Scientist: The target is an HTH hxlR-type domain-containing protein from Actinomycetes. Its site spans helices, strands and nearby loops, and the binder is a nanobody, numbered sequentially rather than by an antibody scheme.

Target: MSPKSQPTVGPAGPDDVRGCSVEAALSAFGDKWSLLAVREIARGTTRFDAMLRETGASRDMLTNRLRRLEDVGVVHRVAYQDRPPRHDYLLTASGADLLPVLVALRAWGDKHVPGVAPDLLVHDCGATVDPVTACRACGEELTPQAVTFVERS

Starting nanobody: QVQLQESGGGLVQPGGSLRLSCAASGRTFSGYAMSWFRQAPGKEREFVAVAYPEGGGTFYADSVQGRFTVSRDDAKNTVYLQMNSLKPEDTAVYYCAIKPAYTFTREYDYWGQGTQVTVSS

Co-folded model of the target and the binder:
């Protein structure tokens, strides 16, 4: 069925059994400290020491996670002072695609985890954000009954 | 020390055009959103346009959509606002402002001193 000649790959190892986009995303940012760092940048906290205070991470933990986020292209550093060198940690355009994910994660936590009292997130329309995930092609909200996995051919 | 300096304001007739520039100095602002705001006498400062870093695009207030174009030149650390089809309602002091890109905050870290635009018949 493939009209194009493709190289044959060797037998799949344990890590090659099936591609999983969720697993790939989790490898980039799928731990508490990575997501909290992204949240702080989204809140305007771009300096390392301020992020330490806001996240509660150890210095070593935050360093490791920001480096990982840089390596995968979610954040980058921009110098704001040359002597001594000081940087802002900022989201890239591709990293900004995590912001709707963070909003959805926050909404889940707010609804299902008791005792949380987060700051309000307000949309430019004036409403407190109450996010949905929708299909761009038709505008309808995603439900488990409306979606199907299809194998790539 | 960071400084933002606007220029290019002036007096223009309705339907005319002006181009504003804002040169930033003291550091580079790659990775930052560069925006224009304006404030008419007796009114609150309002958003006009924003240029996000490479790949992030440009966005405009409804009142200027289709007439104004924001652009940036990161090599010159400068943001521009091309204003076409000007109306008397566009009369204001125009400010550039800079904040980290892709944040949920509305607060801007750096502001210029402003340049006057007057649209009068």
């Amino acid at each position: 069925m493939s009209p194009k000649s493709q190289p044959t790959v060797g037998p799949a190892g344990p890590d090659d059994v099936r591609g999983c986009s969720v697993e790939a995303a989790l490898s980039a940012f799928g731990d508490k400290w990575s997501l909290l760092a992204v949240r702080e940048i989204a809140r305007g906290t771009t300096r390392f020491d301020a992020m330490l205070r806001e996240t509660g991470a150890s210095r070593d933990m935050l360093t490791n996670r920001l480096r990982r986020l840089e390596d995968v292209g979610v954040v980058h550093r921009v110098a704001y002072q040359d002597r001594p060198p000081r940087h802002d940690y900022l989201l890239t355009a591709s990293g900004a695609d995590l912001l709707p994910v963070l909003v959805a994660l926050r909404a889940w936590g707010d609804k299902h985890v008791p005792g949380v009292a987060p700051d309000l997130l307000v949309h430019d329309c004036g409403a407190t954000v109450d996010p949905v995930t929708a299909c761009r092609a038709c505008g309808e909200e995603l439900t488990p009954q409306a979606v199907t996995f299809v194998e790539r051919s | 020390q960071v400084q933002l300096q606007e220029s290019g304001g002036g007096l223009v007739q309705p339907g005319g055009s002006l181009r504003l520039s804002c040169a930033a100095s003291g550091r580079t602002f790659s990775g930052y959103a560069m925006s224009w705001f304006r404030q008419a006498p007796g009114k609150e400062r309002e958003f006009v346009a924003v240029a996000y870093p490479e790949g992030g695009g440009t966005f405009y207030a409804d009142s200027v959509q289709g007439r104004f174009t924001v652009s940036r030149d990161d090599a010159k650390n400068t943001v521009y606002l091309q204003m076409n089809s000007l109306k008397p309602e566009d009369t204001a002091v125009y400010y550039c402002a800079i904040k980290p890109a892709y944040t949920f905050t509305r607060e801007y870290d750096y502001w210029g001193q402003g340049t006057q635009v007057t649209v009068s018949s």

Colleague: Every structure and effect we discuss comes from a computed model of the complex, not from measurement. Each trial edits the parent sequence, meaning the best design so far.

Scientist: Does Y32->R, in CDR1, retain less predicted affinity than the parent sequence?

Colleague: Yes, far less. Tyrosine lies against the target's strand residues V78, D88 and L90, hydrogen bonding to D88. Arginine could in principle pair with that aspartate, but no reliable binding arrangement emerges. This partly nonpolar surface may need a ring.

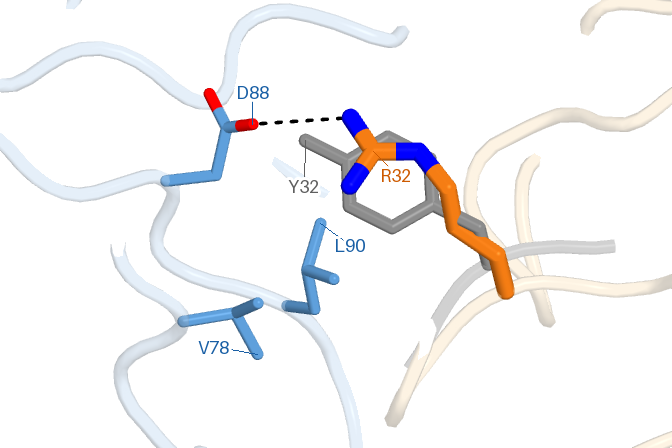
Y32->R beside target V78, D88 and L90, with the old side chain gray, the new one orange and target residues blue. Dashes in these pictures mark polar contacts in a single prediction; the text counts only contacts that most of the models share.

Scientist: Is Y32->F with Y102->F, in CDR3, a gain, a loss or neutral?

Colleague: A predicted gain, and both enter the parent sequence. F32 gives up the hydrogen bond and target V78, which binder T28 now meets, but stays against D88 and L90. F102 keeps tyrosine's contacts with target L91, T92, A93 and A96. The hydroxyls seem dispensable, though neither edit can be credited alone.

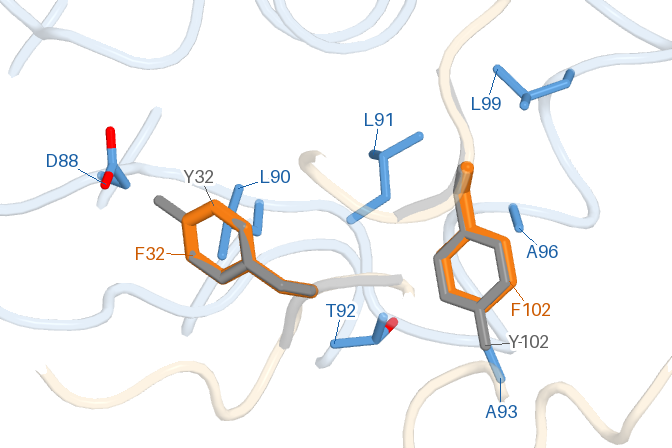
Y32->F and Y102->F with target D88, L90, L91, T92, A93 and A96.

Scientist: Does R106->K, in CDR3, lose affinity?

Colleague: No, it gains predicted affinity and is carried forward. Both side chains form a salt bridge with D124 in a target loop, so the contacts don't explain lysine's advantage.

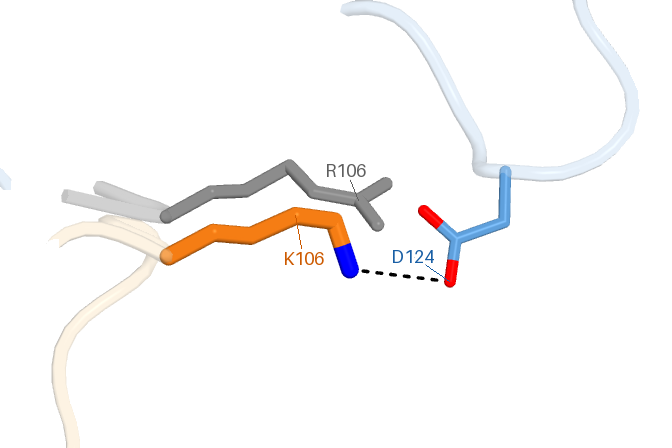
R106->K beside target D124.

Scientist: Does P100->Y, in CDR3, hold less affinity than this parent sequence?

Colleague: Yes, much less in the prediction. Proline rests on target T46 and L90. Tyrosine keeps those contacts and hydrogen bonds to T46 and D88, but binder T105 leaves target R43. Proline's compact, rigid ring may shape the loop in a way that added bonds cannot replace.

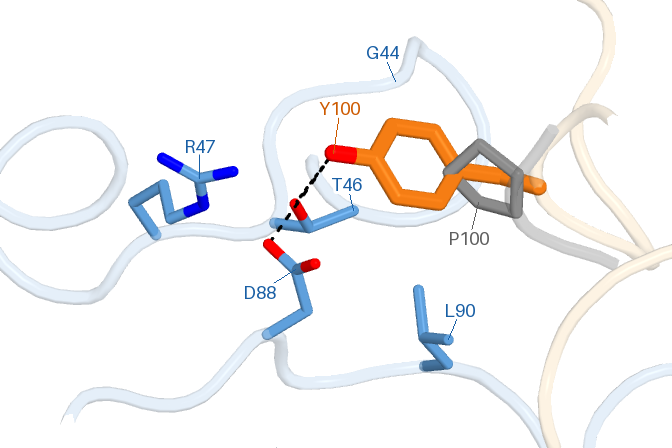
P100->Y with target T46, D88 and L90.

Scientist: How would you label T103->R, further along CDR3: gain, loss or neutral?

Colleague: A large predicted loss. Threonine sits against A42 in a target helix, whereas the arginine variant cannot be placed with confidence. A long, charged side chain may suit that spot poorly.

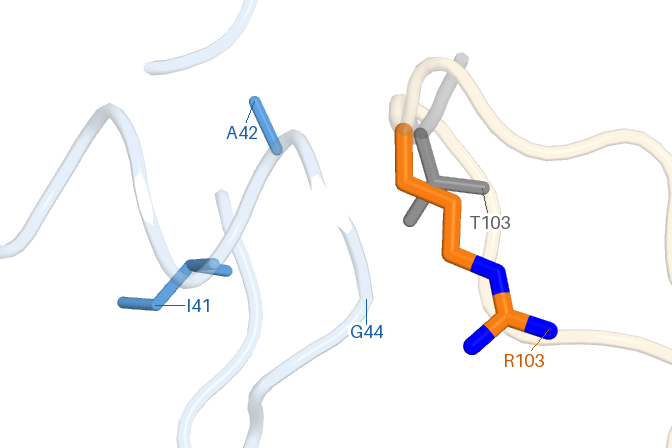
T103->R near target I41, A42 and G44.

Scientist: Does the CDR3 pair F104->L and T105->N lose affinity?

Colleague: No, predicted affinity is roughly preserved, and the parent sequence stays. L104 keeps the backbone-to-backbone hydrogen bond with target A42 and the packing against A42 and L99, but misses V103. N105 trades packing against target R43 for a hydrogen bond to its backbone, while binder T103 reaches target G44. The edits could be individually neutral or offset each other.

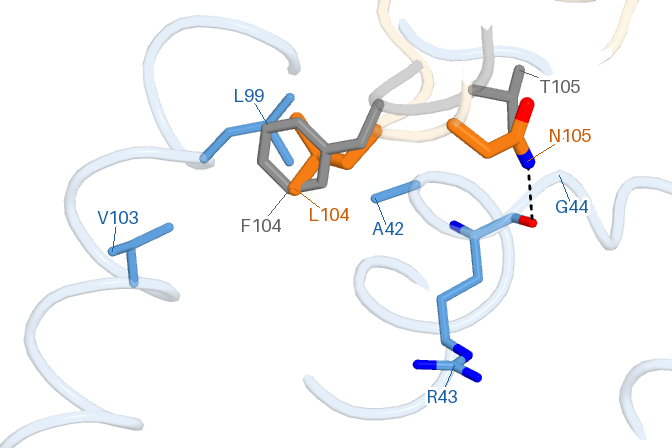
F104->L and T105->N with target A42, R43, L99 and V103.

Scientist: Do R27->M and G31->I together, in CDR1, retain less affinity?

Colleague: Yes, far less is predicted. R27 forms a salt bridge with target D88 and leans on Y80, despite the target's positive R47 nearby. G31 only grazes target H76 and L90. The variant has no dependable pose, so lost charge and added bulk are both possible causes.

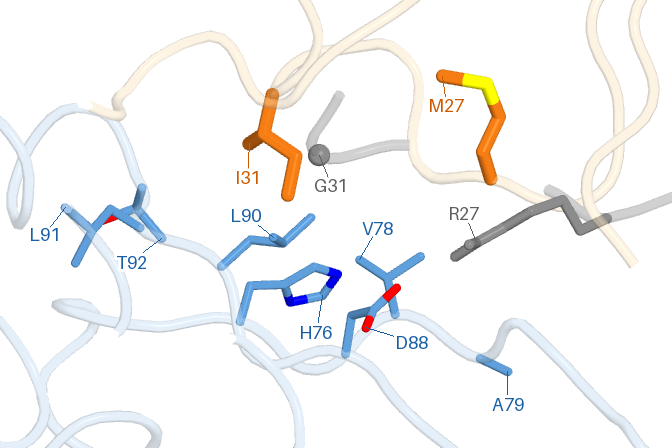
R27->M and G31->I near target H76, V78, D88 and L90.

Scientist: Gain, loss or neutral for R27->A alone?

Colleague: A large computed loss. Alanine merely brushes target A79, abandoning Y80 and D88. Escaping the target's R47 doesn't compensate, nor does a new hydrogen bond from binder E54 to the target's A93 backbone. That suggests arginine's reach and charge outweigh any repulsion.

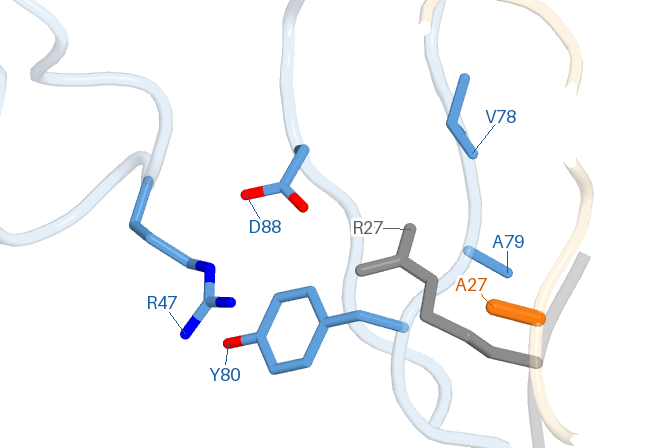
R27->A with target R47, A79, Y80 and D88.

Scientist: Does P100->M lose affinity?

Colleague: Yes, predicted affinity falls sharply. Proline's fit against target T46 and L90 gives way to an uncertain arrangement of the complex. A flexible nonpolar chain fares poorly, as tyrosine does, which supports a structural role for proline.

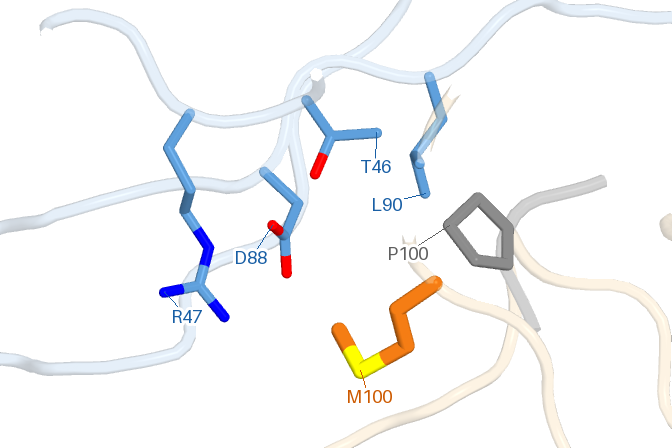
P100->M laid onto the earlier design's pose, beside target T46, R47, D88 and L90.

Scientist: Does T103->I retain less affinity than the parent sequence?

Colleague: No, it is predicted to retain about the same, and threonine stays. Isoleucine contacts target G44 as well as A42, while binder T105 loses target R43. Both side chains branch at the beta carbon, so shape may matter more than the hydroxyl.

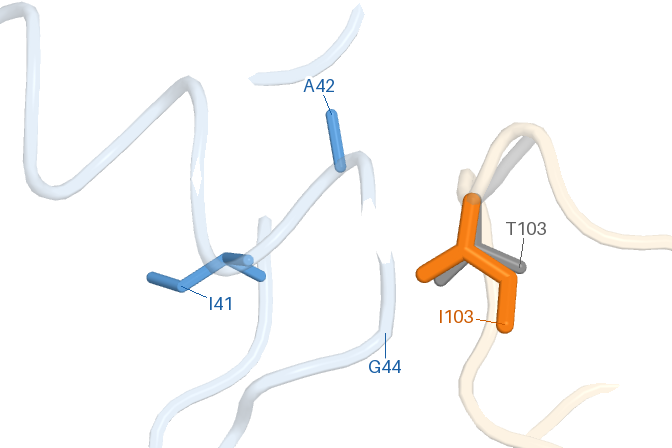
T103->I near target I41, A42 and G44.

Scientist: Which label fits R27->K: gain, loss or neutral?

Colleague: A predicted loss, though milder than with alanine. Lysine keeps the salt bridge to target D88, the packing against Y80 and the proximity to R47, and binder T103 picks up target G44. Those contacts don't explain the drop, but arginine's flat, broad charged group may fit better.

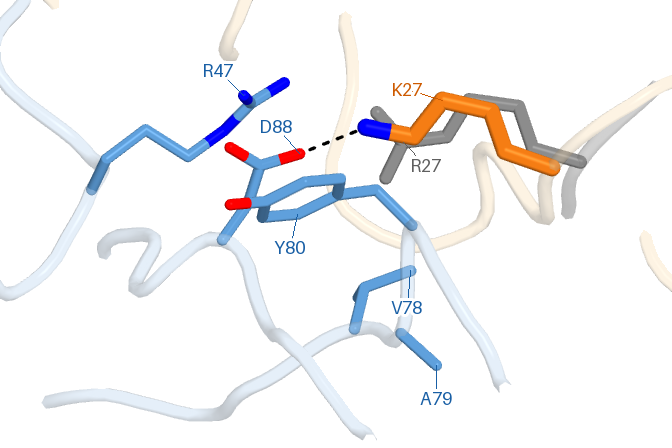
R27->K with target R47, Y80 and D88.

Scientist: Does G31->V cost affinity?

Colleague: Yes, a great deal in the prediction. Where glycine scarcely reaches the target, valine presses against H76, L90 and T92, and binder F32 gains target V78. However, binder R27 shifts to target A79, losing Y80 and the D88 salt bridge. Filling this space seems to displace a more valuable interaction.

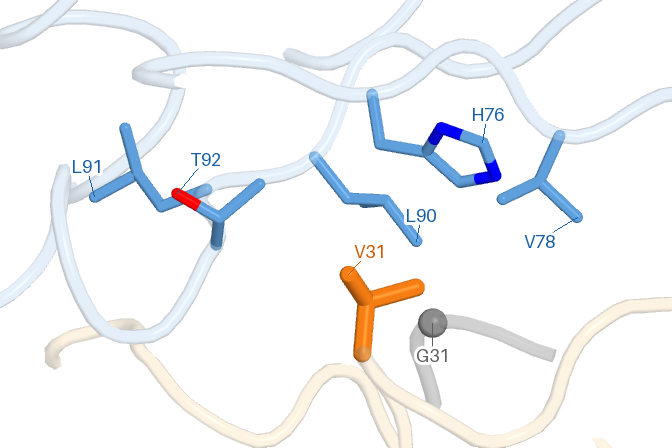
G31->V beside target H76, V78, L90 and T92.

Scientist: Does F104->M hold less affinity than the parent sequence?

Colleague: No, it is predicted to hold more, and it joins the parent sequence. Methionine no longer packs against target A42, but keeps the backbone hydrogen bond there and contacts with the helix residues L99 and V103. Its flexible chain may settle onto that hydrophobic patch more easily than a ring.

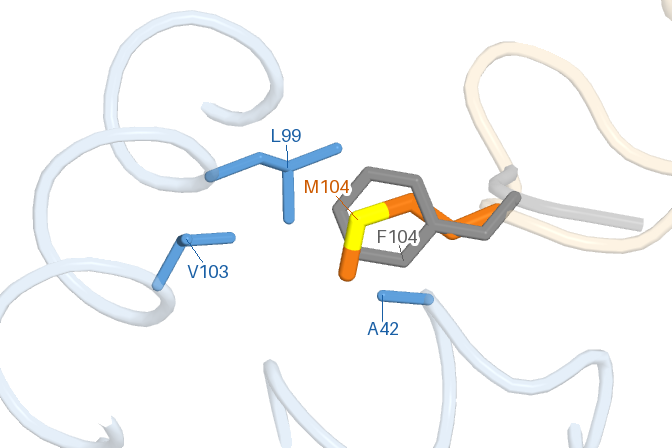
F104->M with target A42, L99 and V103.

Scientist: Is G55->R, in CDR2, with T103->L a gain, a loss or neutral?

Colleague: A large predicted loss. G55 skims target A93, while arginine finds no lasting partner. L103 meets target A42 and G44, as threonine now does. Elsewhere, binder R27, T28 and E54 gain contacts, but binder P100 loses target T46 and binder M104 loses target V103. CDR3 may be seated less well, though either edit could be responsible.

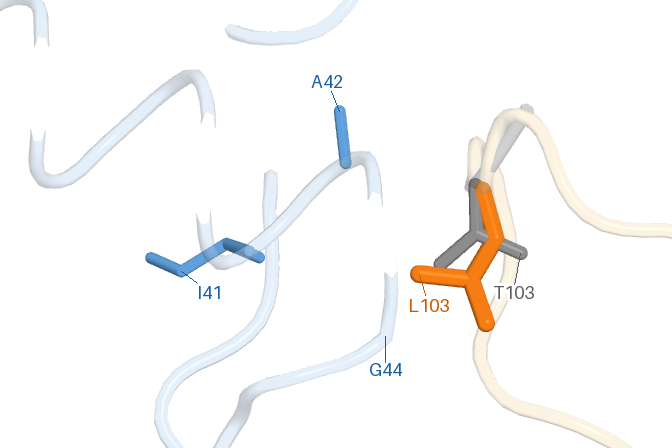
T103->L near target I41, A42 and G44.

Scientist: Does F102->R lose affinity?

Colleague: Yes, computed affinity drops steeply. Arginine still lies against target L91, T92, A93 and A96, and binder Y110 gains a hydrogen bond to target R47. The contacts alone don't explain it, but placing a charge on this largely nonpolar patch probably carries a cost for shedding water.

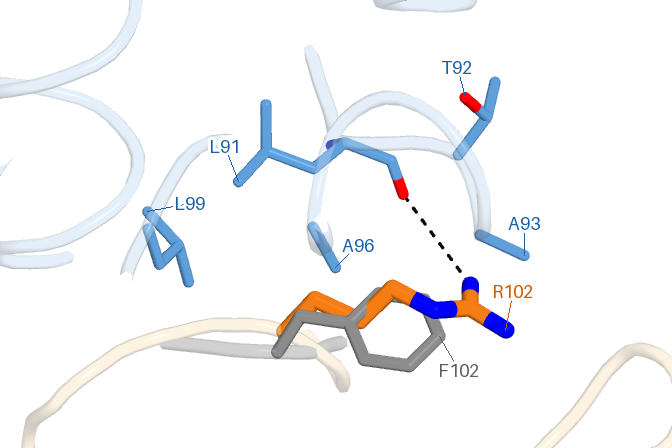
F102->R with target L91, T92, A93 and A96.

Scientist: Does F32->L with T105->I retain less affinity?

Colleague: Yes, far less is expected. Phenylalanine rests on target L90, which leucine hardly reaches, while I105 keeps threonine's contact with target R43. Binder P100 and M104 again lose target T46 and V103, respectively. The missing ring is a plausible cause, but this trial doesn't separate the edits.

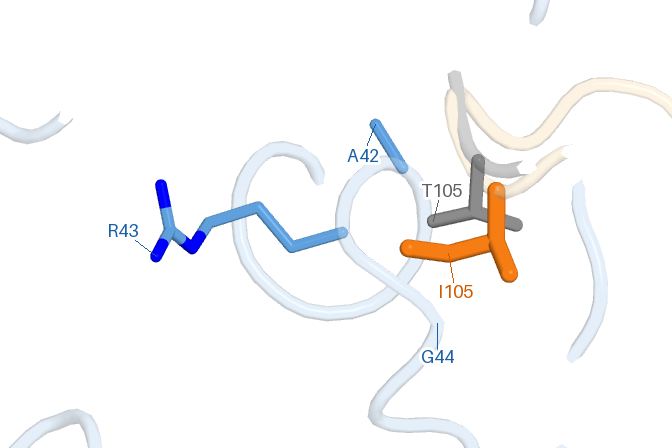
T105->I beside target A42, R43 and G44.

Scientist: How would you label Y110->F, in CDR3?

Colleague: About neutral for predicted binding, so tyrosine stays. It makes only glancing contact with target R47, and phenylalanine makes no consistent contact, suggesting a peripheral position.

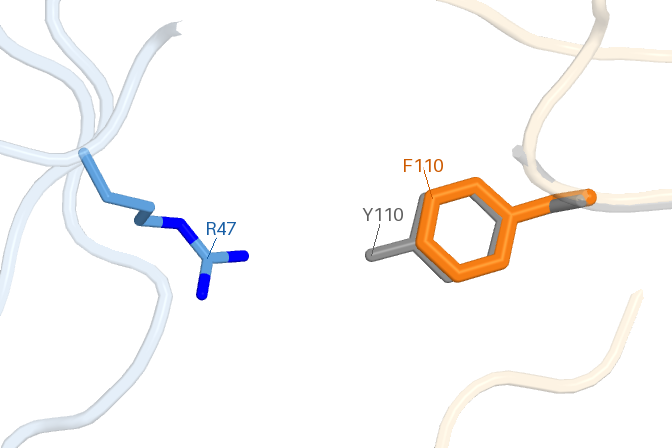
Y110->F beside target R47.

Scientist: Which design is best overall?

Colleague: The one carrying Y32->F, Y102->F, R106->K and F104->M. Its predicted binding is far better than the starting nanobody's, with moderate confidence in the modelled interface.

Final nanobody: QVQLQESGGGLVQPGGSLRLSCAASGRTFSGFAMSWFRQAPGKEREFVAVAYPEGGGTFYADSVQGRFTVSRDDAKNTVYLQMNSLKPEDTAVYYCAIKPAFTMTKEYDYWGQGTQVTVSS

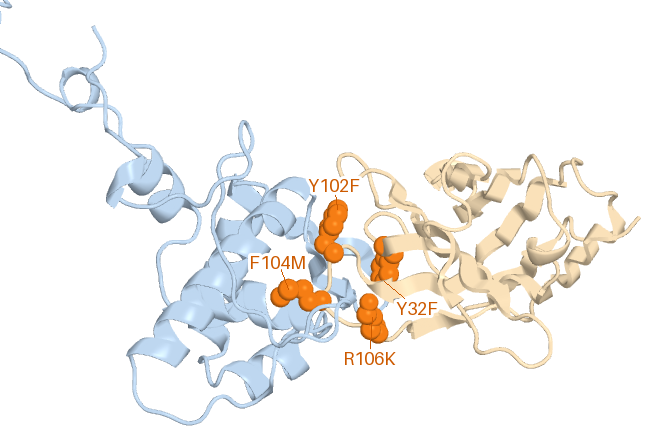
The whole final complex, with the target pale blue, the binder pale orange and side chains that differ from the start as orange spheres.

Scientist: What does this target want from a binder?

Colleague: The predictions favor nonpolar packing flanked by salt bridges. In CDR1, that means arginine at 27 reaching target D88 and Y80, glycine at 31 apparently leaving it room, and an aromatic ring at 32 against target L90.

In CDR3, they favor proline at 100 against target T46 and L90, phenylalanine at 102 on the target patch from L91 to A96, and threonine or isoleucine at 103 beside target A42. Methionine at 104 covers target L99 and V103 while its backbone bonds to A42. Threonine at 105 meets target R43, and lysine at 106 pairs with target D124.

They argue against arginine at binder positions 32, 102 and 103, bulk at 31, and replacing the binder's R27 or P100. Extra contacts are a poor bargain in these models when they unsettle the interactions that carry the interface.